Redesigning a minibinder for a Pseudomonas DUF2750 protein

The target is a DUF2750 domain-containing protein from Pseudomonas.

Target sequence: MNQKKLSGVAALSDTERAEYFVRKVADFEELWGGFENGWLQLEDKDNKKIIPFWPEEIFVQNYINENKVNASPRRIEISHFLEKWIPGMTKDDVKVLIFPIKESQGVLVTPNELADQLKEELEQYE

Starting binder: MLEEARRRINERLEELKRELEERGIEFLGVIRSIDEEPDGVEVRVRVRVRVGGEIHVIELEERVRR

Every structure and binding outcome here comes from prediction rather than measurement.

How would replacing R with S at position 32 change the interaction? In the starting binder, our baseline, R32 sits on the first strand and forms a salt bridge with the target's E43. The prediction is that it would weaken it. The mutant finds no reliable pose, probably because serine is too short and lacks the charge to pair with E43.

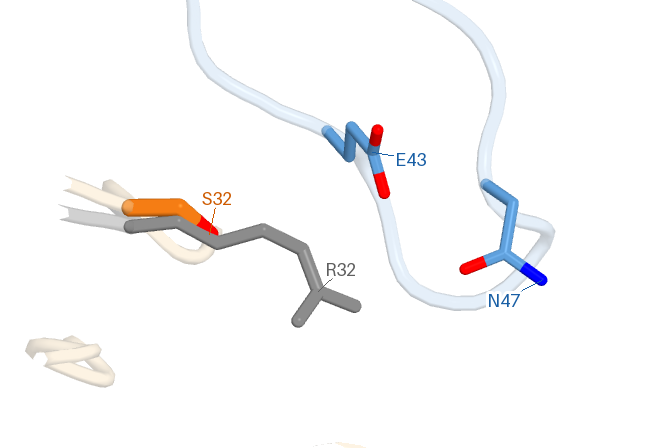
R to S at position 32 near the target's E43 and N47, with the old side chain gray, the new one orange and target residues blue. The close-ups each come from a single predicted structure, whose polar contacts are dashed; the description keeps to bonds found in a majority of the models.

What is the impact of R to M at position 32 together with R to F at position 48? R32 pairs with the target's E43, while R48, on the second strand, hydrogen bonds to the target's Q105 and I101 backbone. Predicted binding strength drops sharply, and the placement becomes uncertain. Neither new side chain can donate those bonds, though their separate costs are unknown.

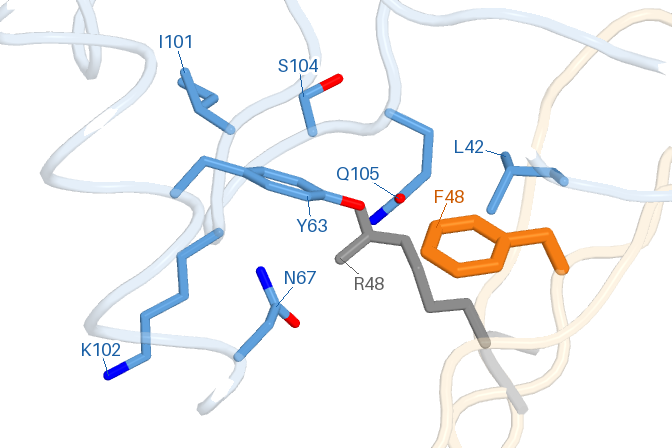
R to F at position 48, with the target's Y63, N67, I101 and Q105.

Does binding rise with R to Y at position 32 and R to F at position 50? R32 has its salt bridge, and R50, on the second strand, only grazes the target's Q105. No, it is predicted to fall steeply, leaving no trustworthy pose. Losing the charge opposite the target's E43 plausibly contributes, but the second replacement may too.

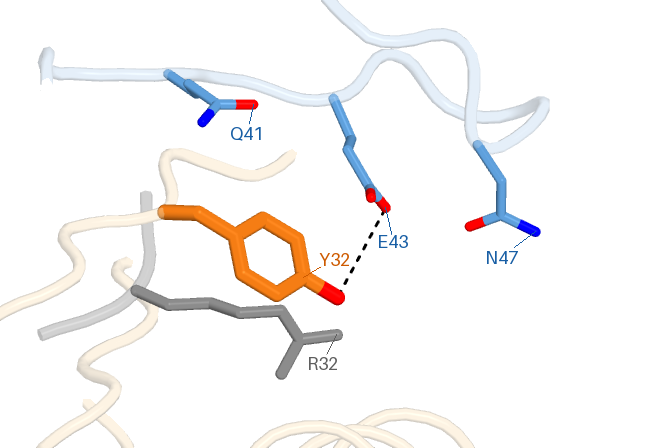
R to Y at position 32, with the target's Q41, E43 and N47.

How would L to Y at position 28 and I to E at position 55 affect the interaction? L28, on the first strand, rests against the target's Q105 and bonds to it through its own backbone. I55, on the third strand, lies against the target's S104 and Q105. They are expected to weaken it greatly, and the mutant does not dock convincingly. Tyrosine's bulk or glutamate's charge could each disturb this patch.

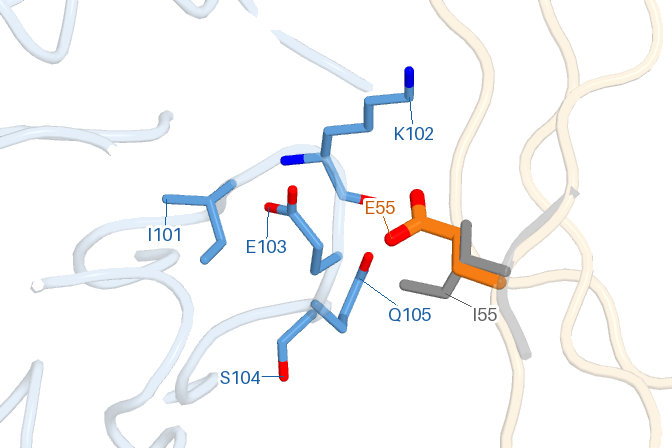
I to E at position 55, laid onto the baseline's pose beside the target's E103, S104 and Q105.

What do D to E at position 35 and R to P at position 48 do to binding? D35, on the first strand, brushes the target's N70, and R48 bonds to the target's I101 and Q105. Computed binding strength decreases greatly, with no dependable pose. Proline lacks a backbone NH and tends to disrupt strands, making it the likelier cause, although this pair cannot prove that.

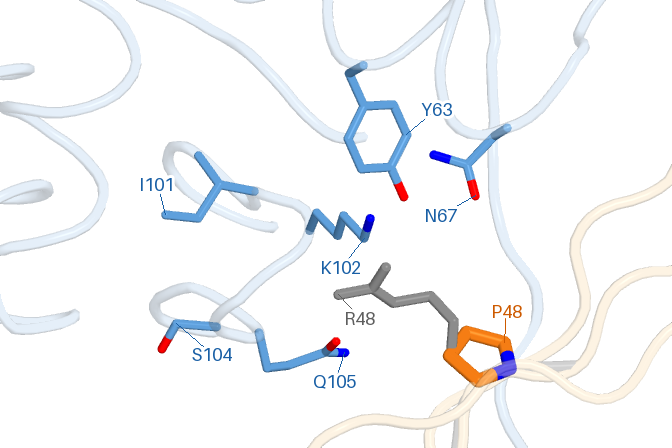
R to P at position 48, laid onto the baseline's pose near the target's N67, I101 and Q105.

Does binding rise after F to L at position 27? This first-strand ring lies against the target's D44 and K45. No, it stays about flat in the prediction, so the baseline stands. Leucine still meets K45 but loses D44. Elsewhere, the binder's V30 stops packing against the target's E43, and its R48 lets go of the target's Q105. A smaller hydrophobic group seems adequate beside the lysine's carbon chain.

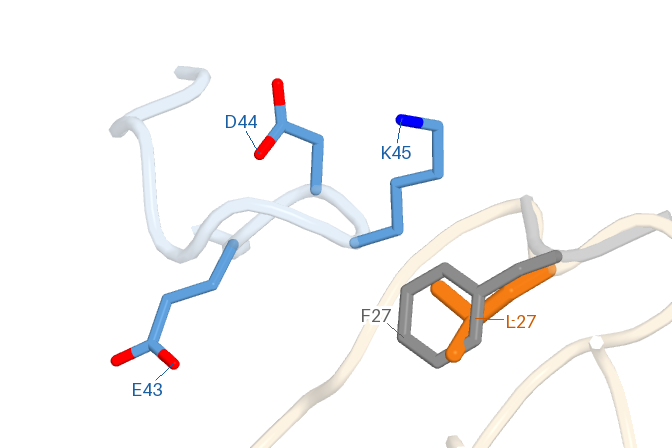
F to L at position 27, with the target's E43, D44 and K45.

How would R to E at position 48 alone change the interaction? The arginine hydrogen bonds to the target's Q105 and the backbone of I101. It would weaken it severely, according to the prediction, and no clear pose emerges. A backbone carbonyl needs a hydrogen bond donor, and glutamate offers acceptors and a negative charge instead, which may explain the loss.

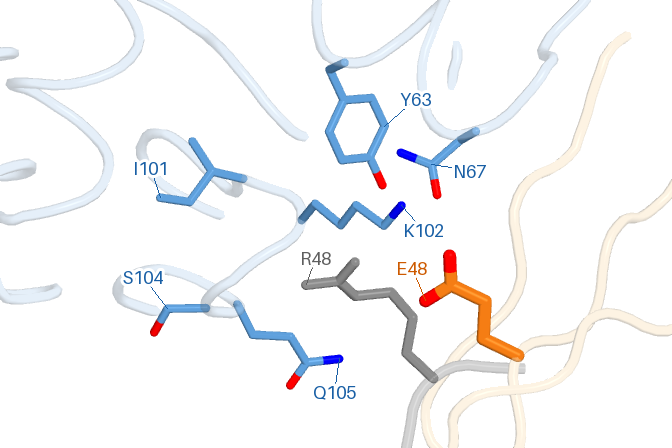
R to E at position 48, with the target's Y63, N67, I101 and Q105.

What is the impact of V to A at position 30? V30, on the first strand, makes a backbone-to-backbone hydrogen bond with the target's E43 and also leans on that residue. Predicted binding strength increases, and this mutant becomes the baseline. Alanine keeps the backbone bond and gives up the packing. Perhaps a smaller side chain lets the strands pair more comfortably, but the contacts alone don't explain the gain.

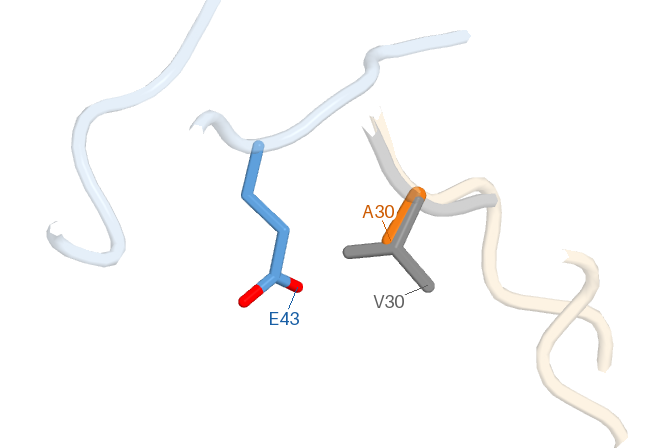
V to A at position 30, with the target's E43.

Does binding rise with I to N at position 55? In the new baseline, I55 sits against the target's S104. No, it is predicted to fall a long way, and the binder has no settled placement. Although the nearby target residues are polar, this position seems to need a hydrophobic side chain to cover them. Asparagine is also less at home in a strand.

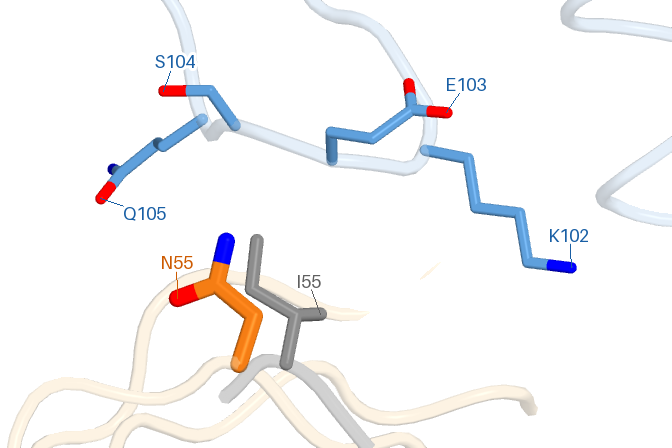
I to N at position 55, with the target's E103, S104 and Q105.

How would L to V at position 28 and D to Y at position 35 alter the interaction? L28 has packing and a backbone bond with the target's Q105, while D35 scarcely reaches the target's N70. They would weaken it considerably in the model, which yields no credible pose. Valine may be too short for Q105, or tyrosine too bulky near N70, and this mutant cannot tell us which.

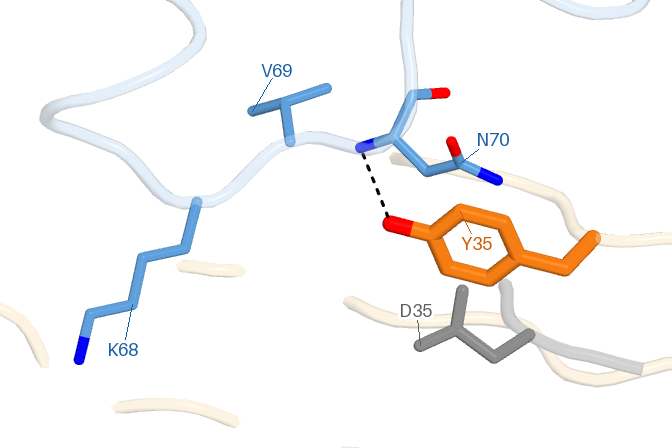
D to Y at position 35, with the target's K68, V69 and N70.

What happens with F to L at position 27 plus G to L at position 29? F27 contacts the target's D44 and K45, and G29, on the same strand, just skims the target's E43. Predicted binding strength decreases sharply, and the pose is unresolved. Leucine at 27 is tolerated alone in the starting binder, so suspicion falls on position 29, where a bulky nonpolar group may not fit.

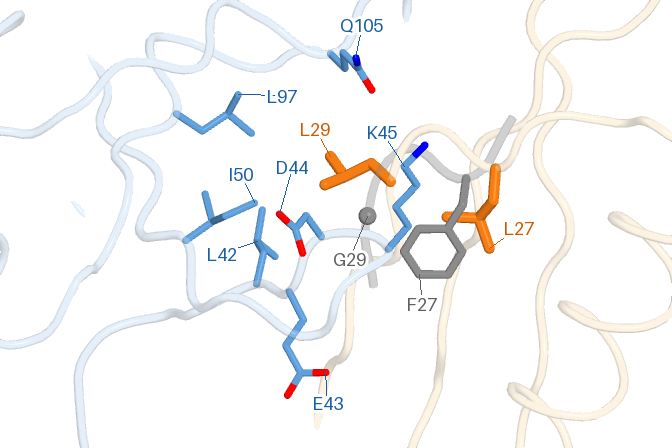
G to L at position 29 and F to L at position 27, with the target's L42, E43, D44 and K45.

Does binding rise after G to N at position 29? The glycine makes only glancing contact with the target's E43. Yes, it is predicted to rise, and the baseline now carries both A30 and N29. The asparagine settles against the target's L42, while the binder's I31 trades the target's Y63 for L40 and V69. The binder's L28 loses its backbone bond to the target's Q105, and its R46 loses one to the backbone of the target's N67. A compact polar side chain may fill a gap that cannot take leucine, shifting the strand toward more hydrophobic contact.

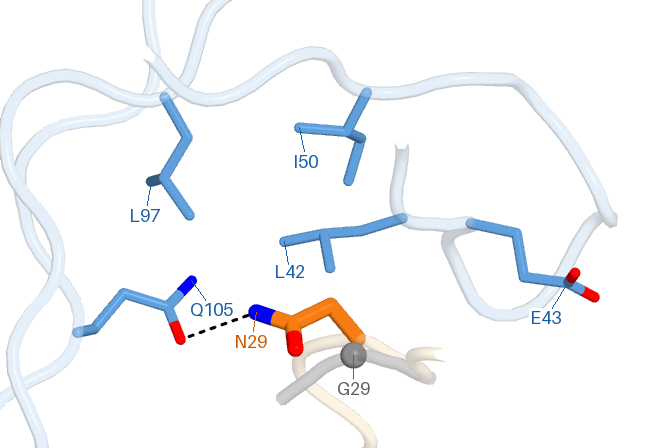
G to N at position 29, with the target's L42, E43, I50 and L97.

How would F to W at position 27 and I to V at position 31 change the interaction? F27 lies against the target's D44 and K45, and I31, on the first strand, nestles among the target's L40, L42, N67 and V69. They are expected to weaken it. Tryptophan keeps only K45, and valine keeps L42 and N67. The binder's R48 gains a bond to the target's I101 backbone and packing against K102, apparently without compensating. The lost hydrophobic contact at 31 is a plausible cause, though tryptophan may share the blame.

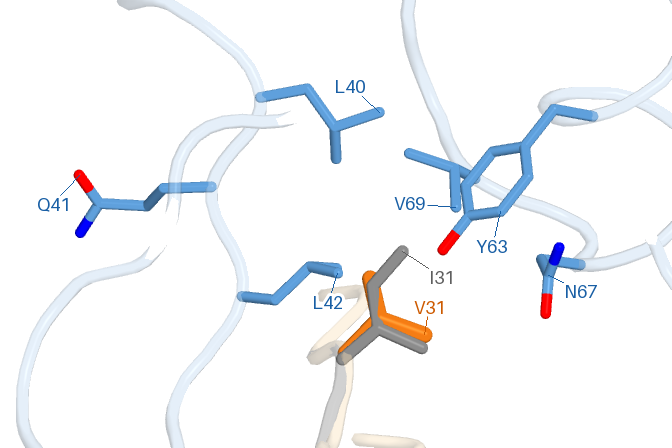
I to V at position 31, with the target's L40, L42, N67 and V69.

What is the impact of R to H at position 48 with I to L at position 55? In this baseline, R48 only brushes the target's Y63, N67, I101 and K102, while I55 rests on the target's S104 and Q105. Predicted binding strength increases, and both replacements join the baseline. Histidine hydrogen bonds to the target's N67, and leucine extends its packing to the target's E103. The binder's R46 gains a bond to the target's E66 backbone, though it also comes near the like-charged K68. A shorter hydrogen-bonding group at 48 and a reshaped hydrophobic one at 55 could both help, and neither can claim the gain alone.

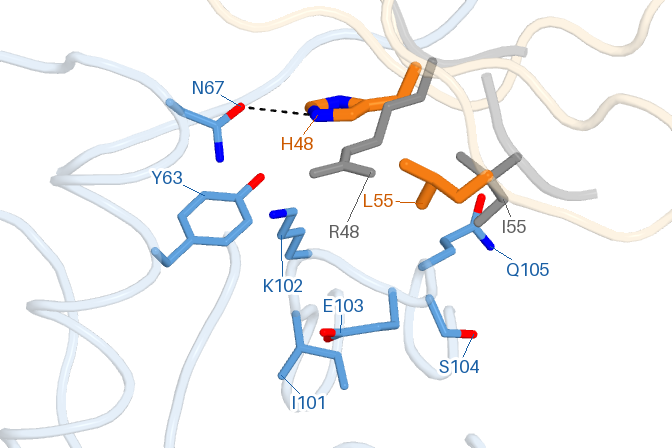
R to H at position 48 and I to L at position 55, with the target's N67, E103, S104 and Q105.

Does binding rise with G to A at position 40? This glycine, on the binder's second strand, has no lasting contact with the target. No, the prediction stays about level, and the baseline is kept. Alanine makes no steady contact either, so its methyl group probably has little to affect.

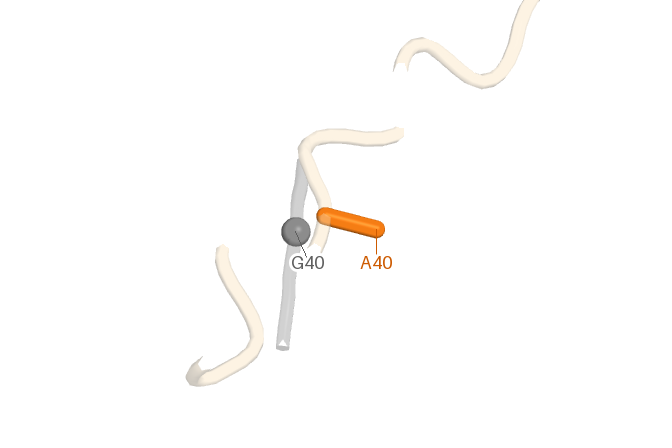
G to A at position 40, with no target residue close enough to draw.

How would I to V at position 9 change the interaction? I9 lies in the binder's helix, without a consistent target contact. It likely wouldn't change it, by the prediction, so I9 stays. Valine is also clear of the target, and the helix seems to tolerate the small trim.

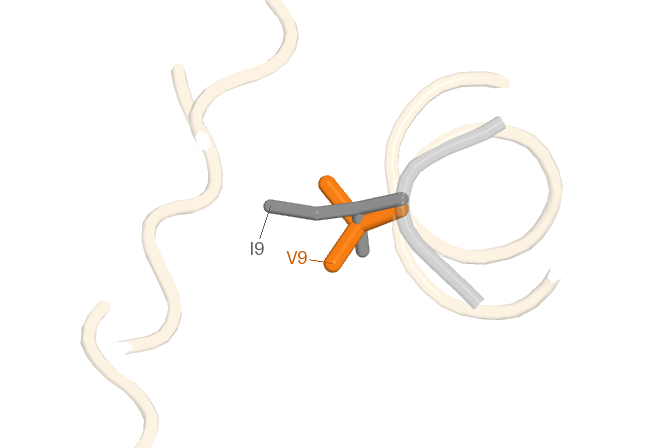
I to V at position 9, with no target residue in drawing range.

What does R to V at position 32 do to binding? R32 still forms its salt bridge with the target's E43. Computed binding strength decreases, and the arginine is retained. Valine hardly reaches E43. As with serine, the likely cost is losing a long, positively charged partner for that glutamate.

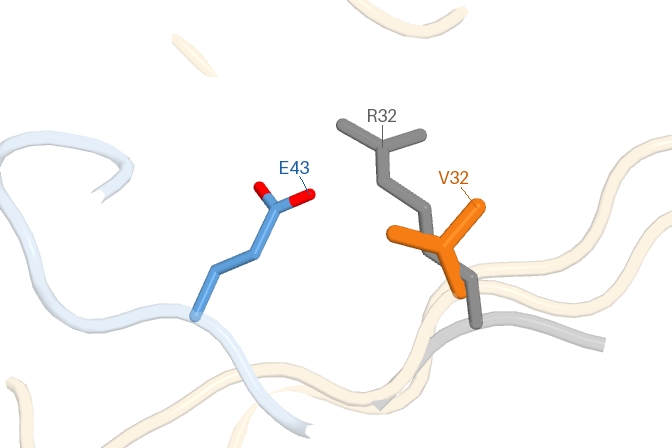
R to V at position 32, with the target's E43.

Does binding rise after V to A at position 43? The binder's V43, on the second strand, has no regular contact with the target. No, it is predicted to stay roughly flat, and the baseline holds. Alanine likewise stays off the interface, which probably accounts for the indifference.

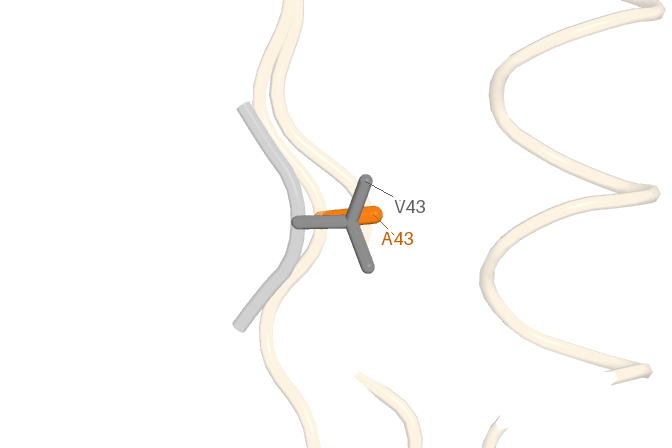
V to A at position 43, with no target residue near enough to show.

How would R to E at position 6 affect the interaction? R6 is in the binder's helix and makes no sustained target contact. It is expected to leave it about the same, and the replacement is not kept. Glutamate finds no partner on the target either, suggesting that charge matters little at this spot.

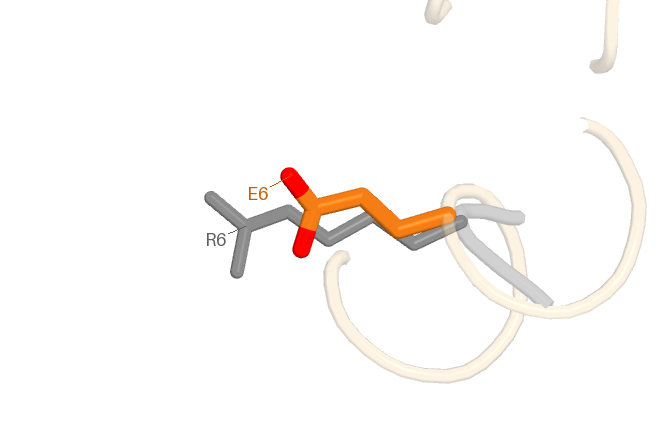
R to E at position 6, with no target residue close enough to appear.

The best design carries G to N at position 29, V to A at position 30, R to H at position 48 and I to L at position 55. It is predicted to bind far better than the starting binder, with a confidently modelled interface.

Final binder: MLEEARRRINERLEELKRELEERGIEFLNAIRSIDEEPDGVEVRVRVHVRVGGELHVIELEERVRR

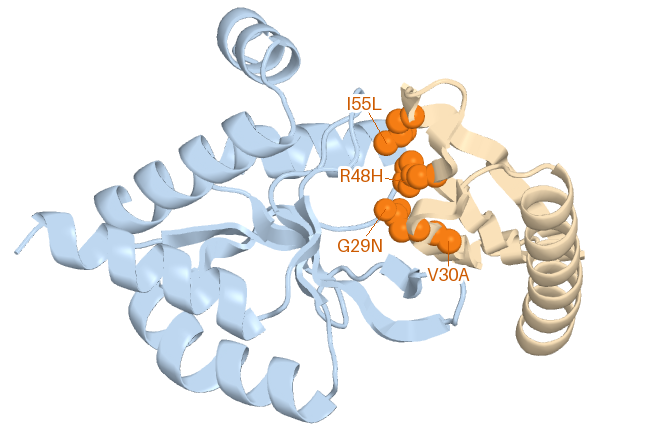
The final complex, with the target pale blue, the binder pale orange and side chains that differ from the start as orange spheres.

The predictions favor a binder whose first strand pairs with the target's backbone at E43. Along that strand they prefer compact asparagine at 29 against the target's L42, small alanine at 30, and arginine at 32 for the salt bridge with E43. Isoleucine at 31 covers the target's L40, L42, N67 and V69. At 27, phenylalanine or leucine can rest on the target's K45, which the binder's K17 also holds from the helix.

On the second strand, the favored design offers hydrogen bond donors: R44 to the target's K68 backbone, R46 to its E66 backbone and N67, and H48 to N67. Leucines at 28 and 55 supply hydrophobic cover around the target's Q105, with L55 also reaching E103 and S104.

The predictions argue against removing the positive charge at 32, or placing glutamate at 48 or asparagine at 55. With less certainty, because these come in pairs, they also discourage leucine at 29, valine at 31, tryptophan at 27, tyrosine or valine at 28, proline or phenylalanine at 48, and glutamate at 55. The replacements tried away from the interface, at binder positions 6, 9, 40 and 43, make little predicted difference.